A tyrosine on a helix of the target, a DUSAM domain-containing protein from Archangiaceae, is the landmark of this site: both chains of the starting antibody Fv gather around its ring. Every structure and binding outcome described here is a computed prediction, not a measurement.

Target sequence: MRALLRRTAPTAAINEAETEEALKSPEGAEALMGMVLSRFRESARRFLNSMYRMTSLRDSGDIEGACQQMCDVLAVEVVPRFRQAAEEQLKGLK

Starting Fv: VH: EVQLVQSGAEVKKPGSSVKVSCKASGGTLKRYAINWVRQAPGQGLEWMGGISLFLVLINYAQKFQGRVTITADESTSTAYMELSSLRSEDTAVYFCARNPGFSSFYLAIWGQGTMVTVSS VL: QSVLTQPPSASGTPGLRVTISCSGSSSNPNIKFVNWYQHLPGTAPKLLIHSSNKRPSGVPDRFSGSKSGTSASLAISGLQSEDEADYYCAAYGSRSLVWVFGGGTKLTVL

Folding the sequences together gives this model.
Amino acid sequence: MRALLRRTAPTAAINEAETEEALKSPEGAEALMGMVLSRFRESARRFLNSMYRMTSLRDSGDIEGACQQMCDVLAVEVVPRFRQAAEEQLKGLK
Amino acid sequence: EVQLVQSGAEVKKPGSSVKVSCKASGGTLKRYAINWVRQAPGQGLEWMGGISLFLVLINYAQKFQGRVTITADESTSTAYMELSSLRSEDTAVYFCARNPGFSSFYLAIWGQGTMVTVSS
Amino acid sequence: QSVLTQPPSASGTPGLRVTISCSGSSSNPNIKFVNWYQHLPGTAPKLLIHSSNKRPSGVPDRFSGSKSGTSASLAISGLQSEDEADYYCAAYGSRSLVWVFGGGTKLTVL
């Protein structure tokens, strides 16, 4: 469990210090796993909803509105893979 | 060009389980979702669930919650759908399907279908 | 809550135009895209229209789609005997993260 949490916590934007503090006990490790999963679900839902809105605006010809959807993601998103995906979409729109 | 190739037809007894595979050739599972859709005889298309490895999301239709398990193996580019506690009304053709990319909310690429027959 | 309602059957005359409707629940305002699939028994469904009105490459231009509010339509002009098939509307519910299919319309070409 500990090795898995060390590998997966950074992908959910949970830093090494937070990870090592949580791993001091079995209760902390379980809480860390819950937080990793919860953060990914939260970010994934937000990203997917933003993609849906961006696509709708793009297809209706509102390129500026579509760009704003990805900019809004970048304003709040901390999960690195979703930030990178939003940047890629923004590039494709311009 | 991406193709979805499904496992072969199966005959099952009531109460058993079936696991259907869906292999993506010419691509990977990383950037899209695999969705499962079935059609029973005389019925319409029915979405069962889907998986996205990139989004770390697995969603199931409420009707199948508790009986369906959808998984994927990125190393083999294969998705799986397992349906347990089979009944005769689960006799259907099972399809896997996917979107072409993140900004696409349509199922463009379909597997050939897998016939599952549940009979005593 | 999201339901896509289609007539169970429709018919048309060769060479003429037929329209198949798809009505959505008004309680789901986040359905922005309606897709249309042609399904011949024994084959995989084929995407005809995505994003309400866009045709994929290889789909004849006699197929067209439109959407107004919670309603969508598939139109087939210059109707041909090979268009006899089942037709499904479908949409992705972005809040619920599920796919919804209409009940299907069996099109007969007379």

Binder residues carry H: or L: for the heavy or light chain, numbered sequentially along each chain, and target residues have no prefix. The tyrosine is Y52. CDR-H2 lies against F40, A44, F47, L48, R81 and F82, and H:R31 forms a salt bridge with E88. Each step mutates the baseline, the best design so far.

## Step 1: CDR-H2, L2 and L3

The mutations are H:F54Y, H:L57V, L:K54A and L:Y92K. H:F54 rests against R81 and F82, H:L57 against A44, and L:Y92 against L48 and Y52, while L:K54 grazes D59. Predicted binding drops sharply. No reliable pose emerges, so the cause is unclear, though a charged lysine plausibly suits L48 poorly.

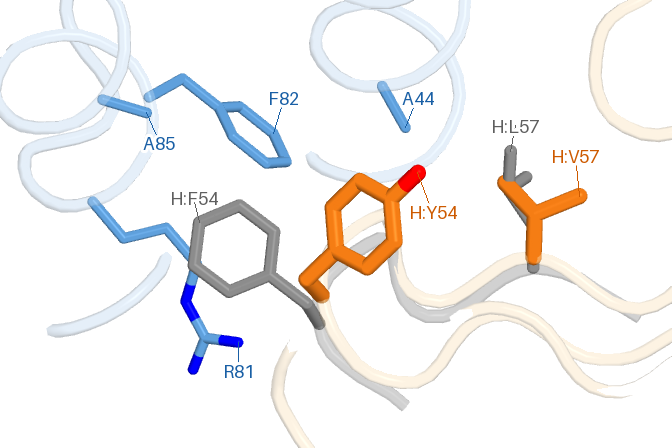
H:F54Y and H:L57V overlaid on the earlier pose near target A44, R81 and F82, with old side chains gray, new ones orange and target residues blue. Dashes in these pictures mark polar contacts in a single prediction; the description keeps to bonds found in a majority of the models.

## Step 2: Around Y52

This step combines H:F105N, L:K32Y, L:F33L and L:S51E. H:F105 covers L48, M51, Y52 and T55, L:K32 and L:F33 meet Y52 and S56, and L:S51 brushes D59. The set is a large loss for modelled binding. The complex cannot be placed with confidence; a small, polar asparagine may be a poor cover for the hydrophobic patch.

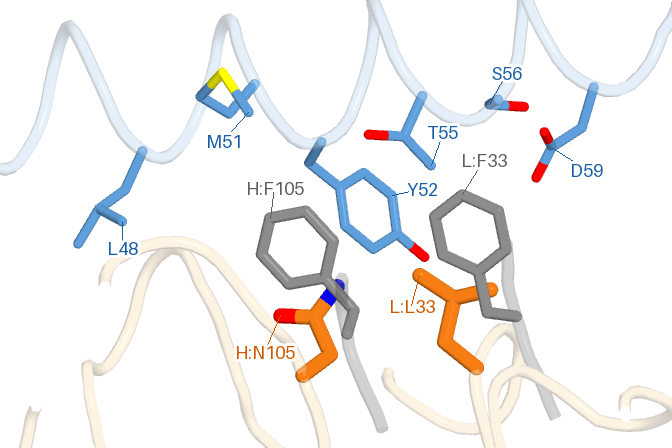
L:F33L and H:F105N with target L48, M51, Y52, T55 and S56.

## Step 3: CDR-H3 and L1

H:G101S, H:F102Y and H:S103G accompany L:F33L. H:G101 has no stable contact, H:F102 and H:S103 only skim the target around M51, and L:F33 lies against Y52, T55 and S56. Versus the baseline, this variant is probably the stronger binder, and all its mutations carry forward.

H:Y102 now sits against F47 and A85 and hydrogen-bonds to Q89, while L:L33 keeps the old contacts. A ring tipped with a hydroxyl suits this boundary between nonpolar and polar surface, making H:Y102 a likely, though not isolated, contributor.

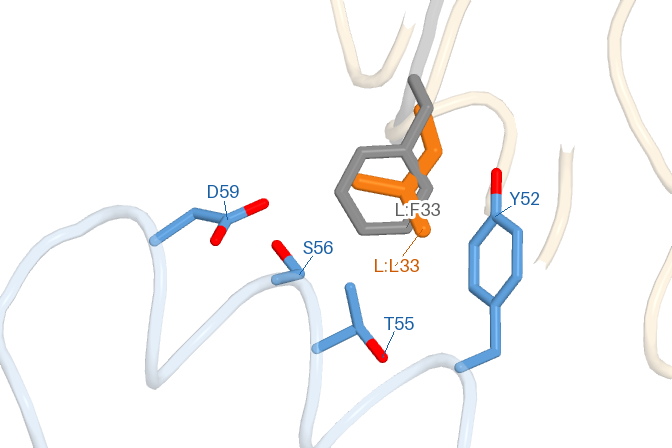
L:F33L with target Y52, T55, S56 and D59.

## Step 4: CDR-L1

L:N30G and L:K32L change residues that make backbone hydrogen bonds with Y52; the lysine also leans on S56. With both in place, the binder is predicted to roughly match the baseline, which stays. L:G30 loses its bond, whereas L:L32 keeps its own and adds contact with R53, so the effects may cancel.

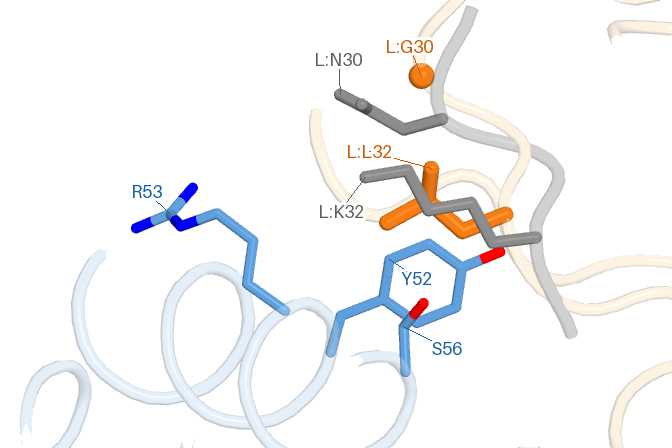
L:K32L and L:N30G with target Y52, R53 and S56.

## Step 5: CDR-H2 and L1

H:V56I enlarges the side chain facing F40, and L:K32E reverses the charge beside Y52 and S56. Under this pair, computed affinity moves upward, and both mutations join the baseline. H:I56 still meets F40, and L:E32 hydrogen-bonds to S56 while staying against Y52. Fuller nonpolar packing, the new polar contact or both could be responsible.

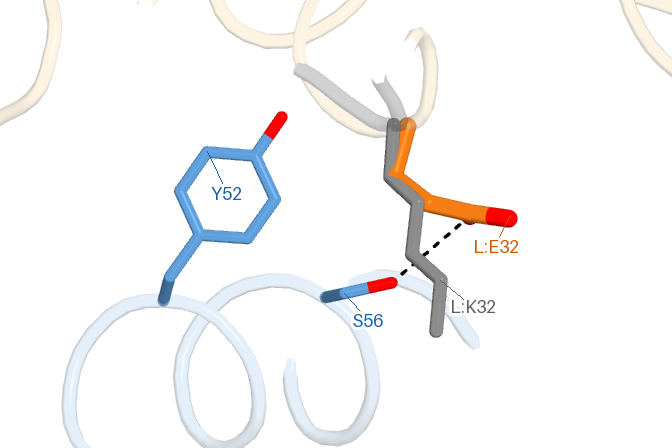
L:K32E with target Y52 and S56.

## Step 6: Aliphatic swaps

H:I56V restores valine against F40, and L:L33I moves a side-chain branch beside Y52, T55 and S56. The binder likely ranks below the baseline. L:I33 loses the backbone hydrogen bond with Y52, and CDR-H2 gives up contacts with F47 and R41 while gaining A44 and F82. The smaller valine may seat that loop differently.

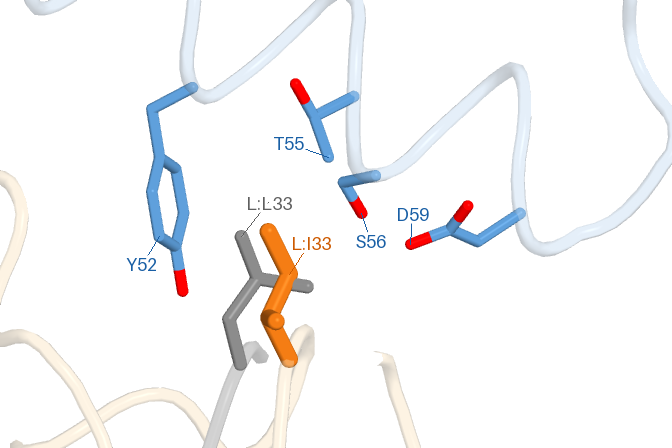
L:L33I with target Y52, T55 and S56.

## Step 7: Across the interface

The mutations are H:L55F, H:Y102E, L:L33W and L:S94W. H:L55 nestles among F47, L48 and F82, H:Y102 spans F47, A85, E88 and Q89, and L:L33 and L:S94 flank Y52. Binding falls steeply, per the model, and no credible pose remains. The larger rings may crowd the interface, and glutamate would put like charge near E88.

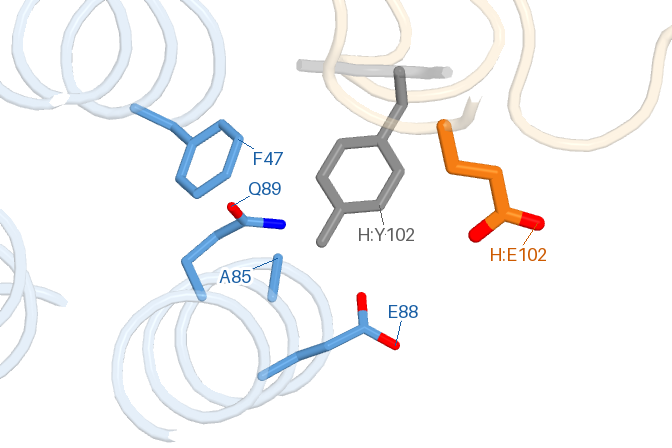
H:Y102E overlaid on the earlier pose, with target F47, A85, E88 and Q89.

## Step 8: CDR-L3

L:G93D alters a position without steady contact, and L:S94I replaces a serine that touches Y52 and hydrogen-bonds to N49. The pair is a predicted gain for binding and becomes part of the baseline. L:I94 lies against L48 and N49, plausibly burying more nonpolar surface, and CDR-H2 picks up contacts with R81 and Q84. L:D93 stays off the target but could influence loop shape.

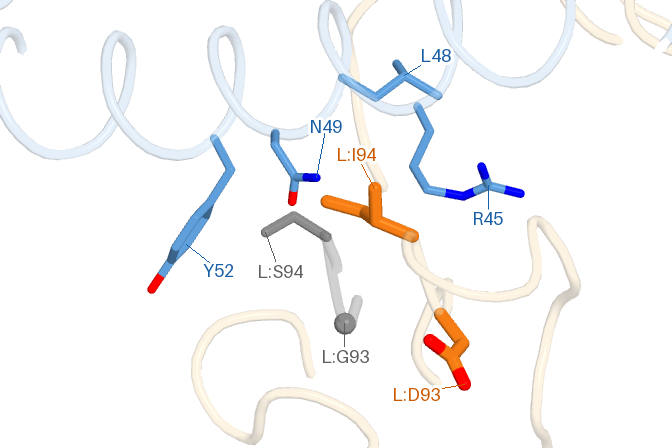
L:S94I and L:G93D with target R45, L48, N49 and Y52.

## Step 9: Two tyrosines

H:Y102G removes the side chain that meets F47 and A85 and hydrogen-bonds to E88 and Q89. L:Y92P replaces one that now only grazes L48. The variant is probably a much weaker binder than the baseline. Neither new residue holds the target, and H:F54 loses its bond with R81. Losing H:Y102 is the obvious suspect, but proline may also distort CDR-L3.

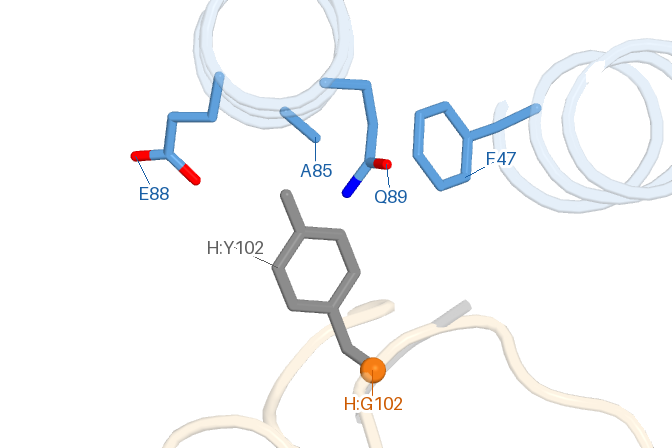
H:Y102G with target F47, A85, E88 and Q89.

## Step 10: CDR-H2, L1 and L3

This step makes H:I56V, L:E32L, L:L33I and L:I94S. H:I56 touches F40 and R81, L:E32 and L:L33 touch Y52, and L:I94 touches L48 and N49. The binder is expected to underperform the baseline. CDR-L1 gains contacts around S56, but L:S94 leaves L48 and H:V56 leaves R81. Those losses apparently outweigh the additions.

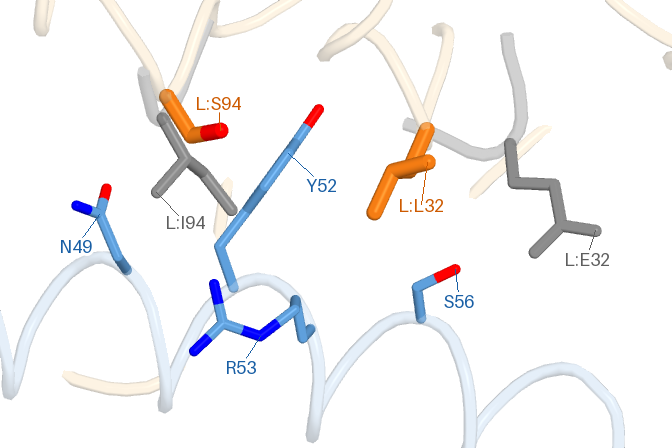
L:E32L and L:I94S, with the old binder overlaid on the new pose near target N49, Y52, R53 and S56.

## Step 11: Tryptophans in CDR-L3

L:I94W and L:R95W replace the isoleucine against L48 and N49 and an arginine with a backbone hydrogen bond to R45. Modelled affinity moves downward. L:W94 also reaches Y52 and L:W95 lies along R45, while L:E32 loses its hydrogen bond to Y52. The contacts do not clearly explain the decline; crowding is possible.

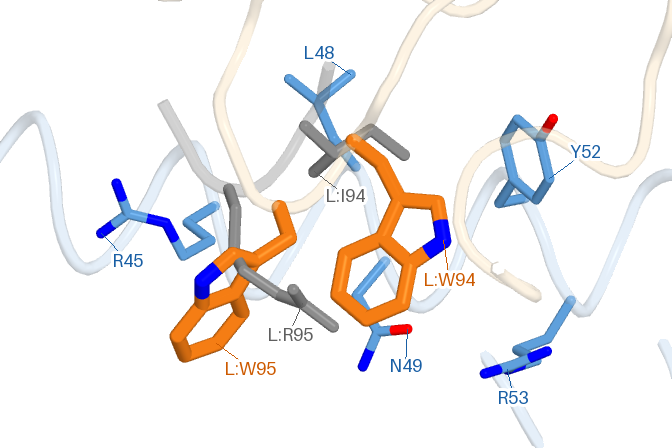
L:I94W and L:R95W with target R45, L48, N49 and Y52.

## Step 12: CDR-L1 and L3

L:L33F restores a ring beside Y52, and L:I94L reshapes the side chain against L48 and N49. The binder likely ranks alongside the baseline, which is retained. L:F33 extends to T55 and S56, and L:L94 keeps its partners and adds Y52. Both positions seem to accept these similar hydrophobic residues.

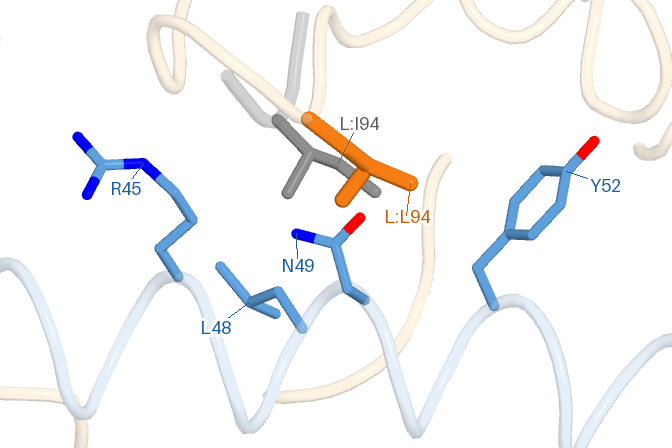
L:I94L with target R45, L48, N49 and Y52.

## Step 13: CDR-H3, L1 and L3

H:G103R and H:F105Y come with L:L33I and L:L97E. H:G103 skims L48 and M51, H:F105 covers them and Y52, L:L33 meets Y52, and L:L97 rests against R41 and R45. Predicted binding drops heavily.

H:R103 reaches M51 and Q89, H:Y105 adds hydrogen bonding, and L:E97 forms a salt bridge with R45, but CDR-H2 loses contacts with F47, R41 and Q84. The polar groups may cost more to strip of water than their new bonds repay.

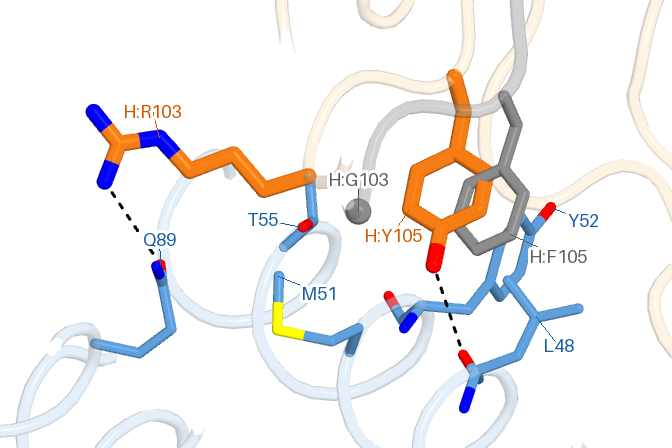
H:F105Y and H:G103R with target L48, M51, Y52, T55 and Q89.

## Step 14: CDR-H2 and H3

The mutations are H:F54W, H:I58L, H:N59Y and H:F105L. H:F54 lies along R81, Q84 and A85, H:I58 brushes R41, H:N59 hydrogen-bonds to it, and H:F105 spans L48, M51 and Y52. The set is a major loss for computed binding. Of those last partners, H:L105 retains only L48. H:W54 moves onto F47, apparently displacing H:L55 and H:Y102 from it.

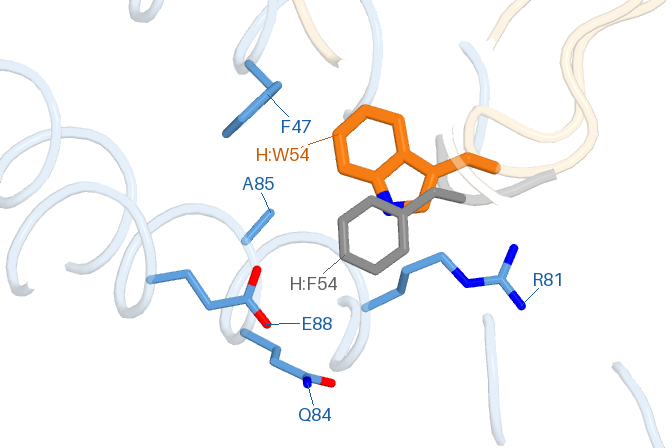
H:F54W with target F47, R81, Q84 and A85.

## Step 15: CDR-H2 and L3

H:F54L joins L:R95D, L:S96T and L:L97W. H:F54 has a backbone hydrogen bond with R81, and the light-chain residues line R41 and R45. The variant is probably a weaker binder than the baseline. H:L54 shifts to F47 and A85, L:D95 and L:T96 have no stable contact, and L:W97 trades R41 for L48. Lost hydrogen bonds with R81, R45 and R41 may explain the result.

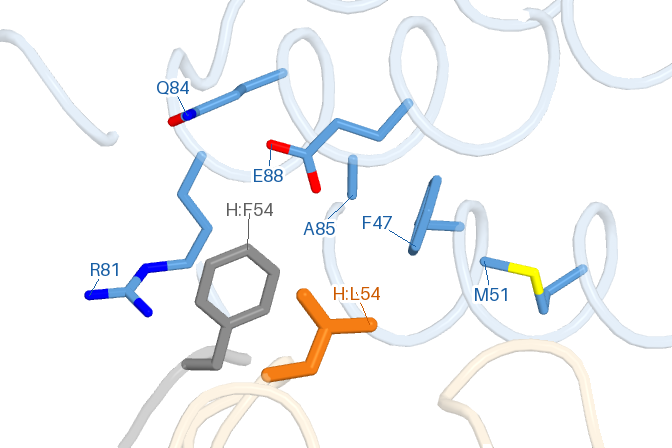
H:F54L with target F47, R81, Q84 and A85.

## Step 16: Both chains

This step combines H:I56M, H:Y102I, L:N30G and L:Y92L. H:I56 meets F40 and R81, H:Y102 bridges F47 and Q89, L:N30 hydrogen-bonds to Y52, and L:Y92 grazes L48. The binder is predicted to fall short of the baseline. H:M56 keeps only F40, H:I102 keeps only F47, and L:G30 loses its bond. Isoleucine offers nothing to replace the tyrosine's hydrogen bonds, which likely contributes.

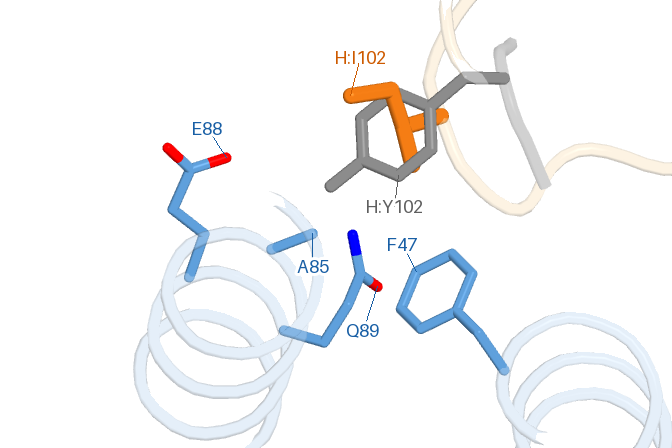
H:Y102I with target F47, A85, E88 and Q89.

## What the target wants

The best design comes from step 8 and is predicted to bind far better than the start, with a confidently modelled interface. It carries H:V56I, H:G101S, H:F102Y, H:S103G, L:K32E, L:F33L, L:G93D and L:S94I.

Final Fv: VH: EVQLVQSGAEVKKPGSSVKVSCKASGGTLKRYAINWVRQAPGQGLEWMGGISLFLILINYAQKFQGRVTITADESTSTAYMELSSLRSEDTAVYFCARNPSYGSFYLAIWGQGTMVTVSS VL: QSVLTQPPSASGTPGLRVTISCSGSSSNPNIELVNWYQHLPGTAPKLLIHSSNKRPSGVPDRFSGSKSGTSASLAISGLQSEDEADYYCAAYDIRSLVWVFGGGTKLTVL

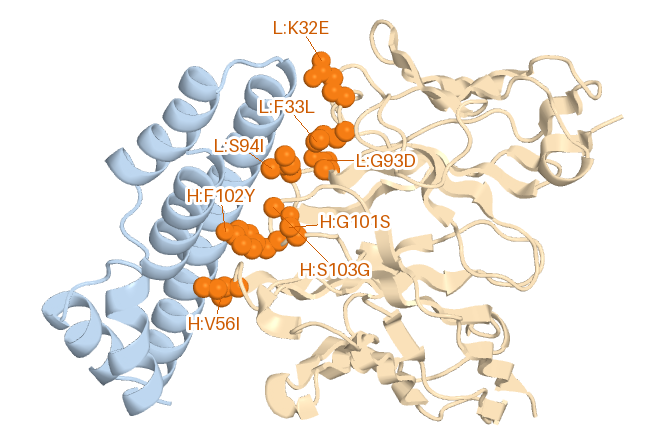
The final complex, with the target pale blue, the binder pale orange and side chains that differ from the start as orange spheres.

Mutations always came in groups, so individual preferences are inferences. The predictions favor a hydrophobic core: H:F105 over L48, M51 and Y52, H:L55 among F47, L48 and F82, H:I56 against F40, and isoleucine or leucine at L:94 against L48. They favor H:F54 along R81, and H:Y102, whose ring meets F47 and A85 while its hydroxyl reaches the polar edge at E88 and Q89.

Around Y52, leucine or phenylalanine serves at L:33, beside hydrogen bonds from L:N30 and L:E32. Polar contacts finish the rim, with H:R31 paired to E88, L:K54 to D59 and H:N59 to R41.

The predictions argue against replacing H:F54, H:Y102 or H:F105, adding tryptophans to CDR-L3, or introducing polar groups over L48 and M51. Extra contacts alone are a poor guide, especially when they come with CDR-H2 slipping from F47 or R81.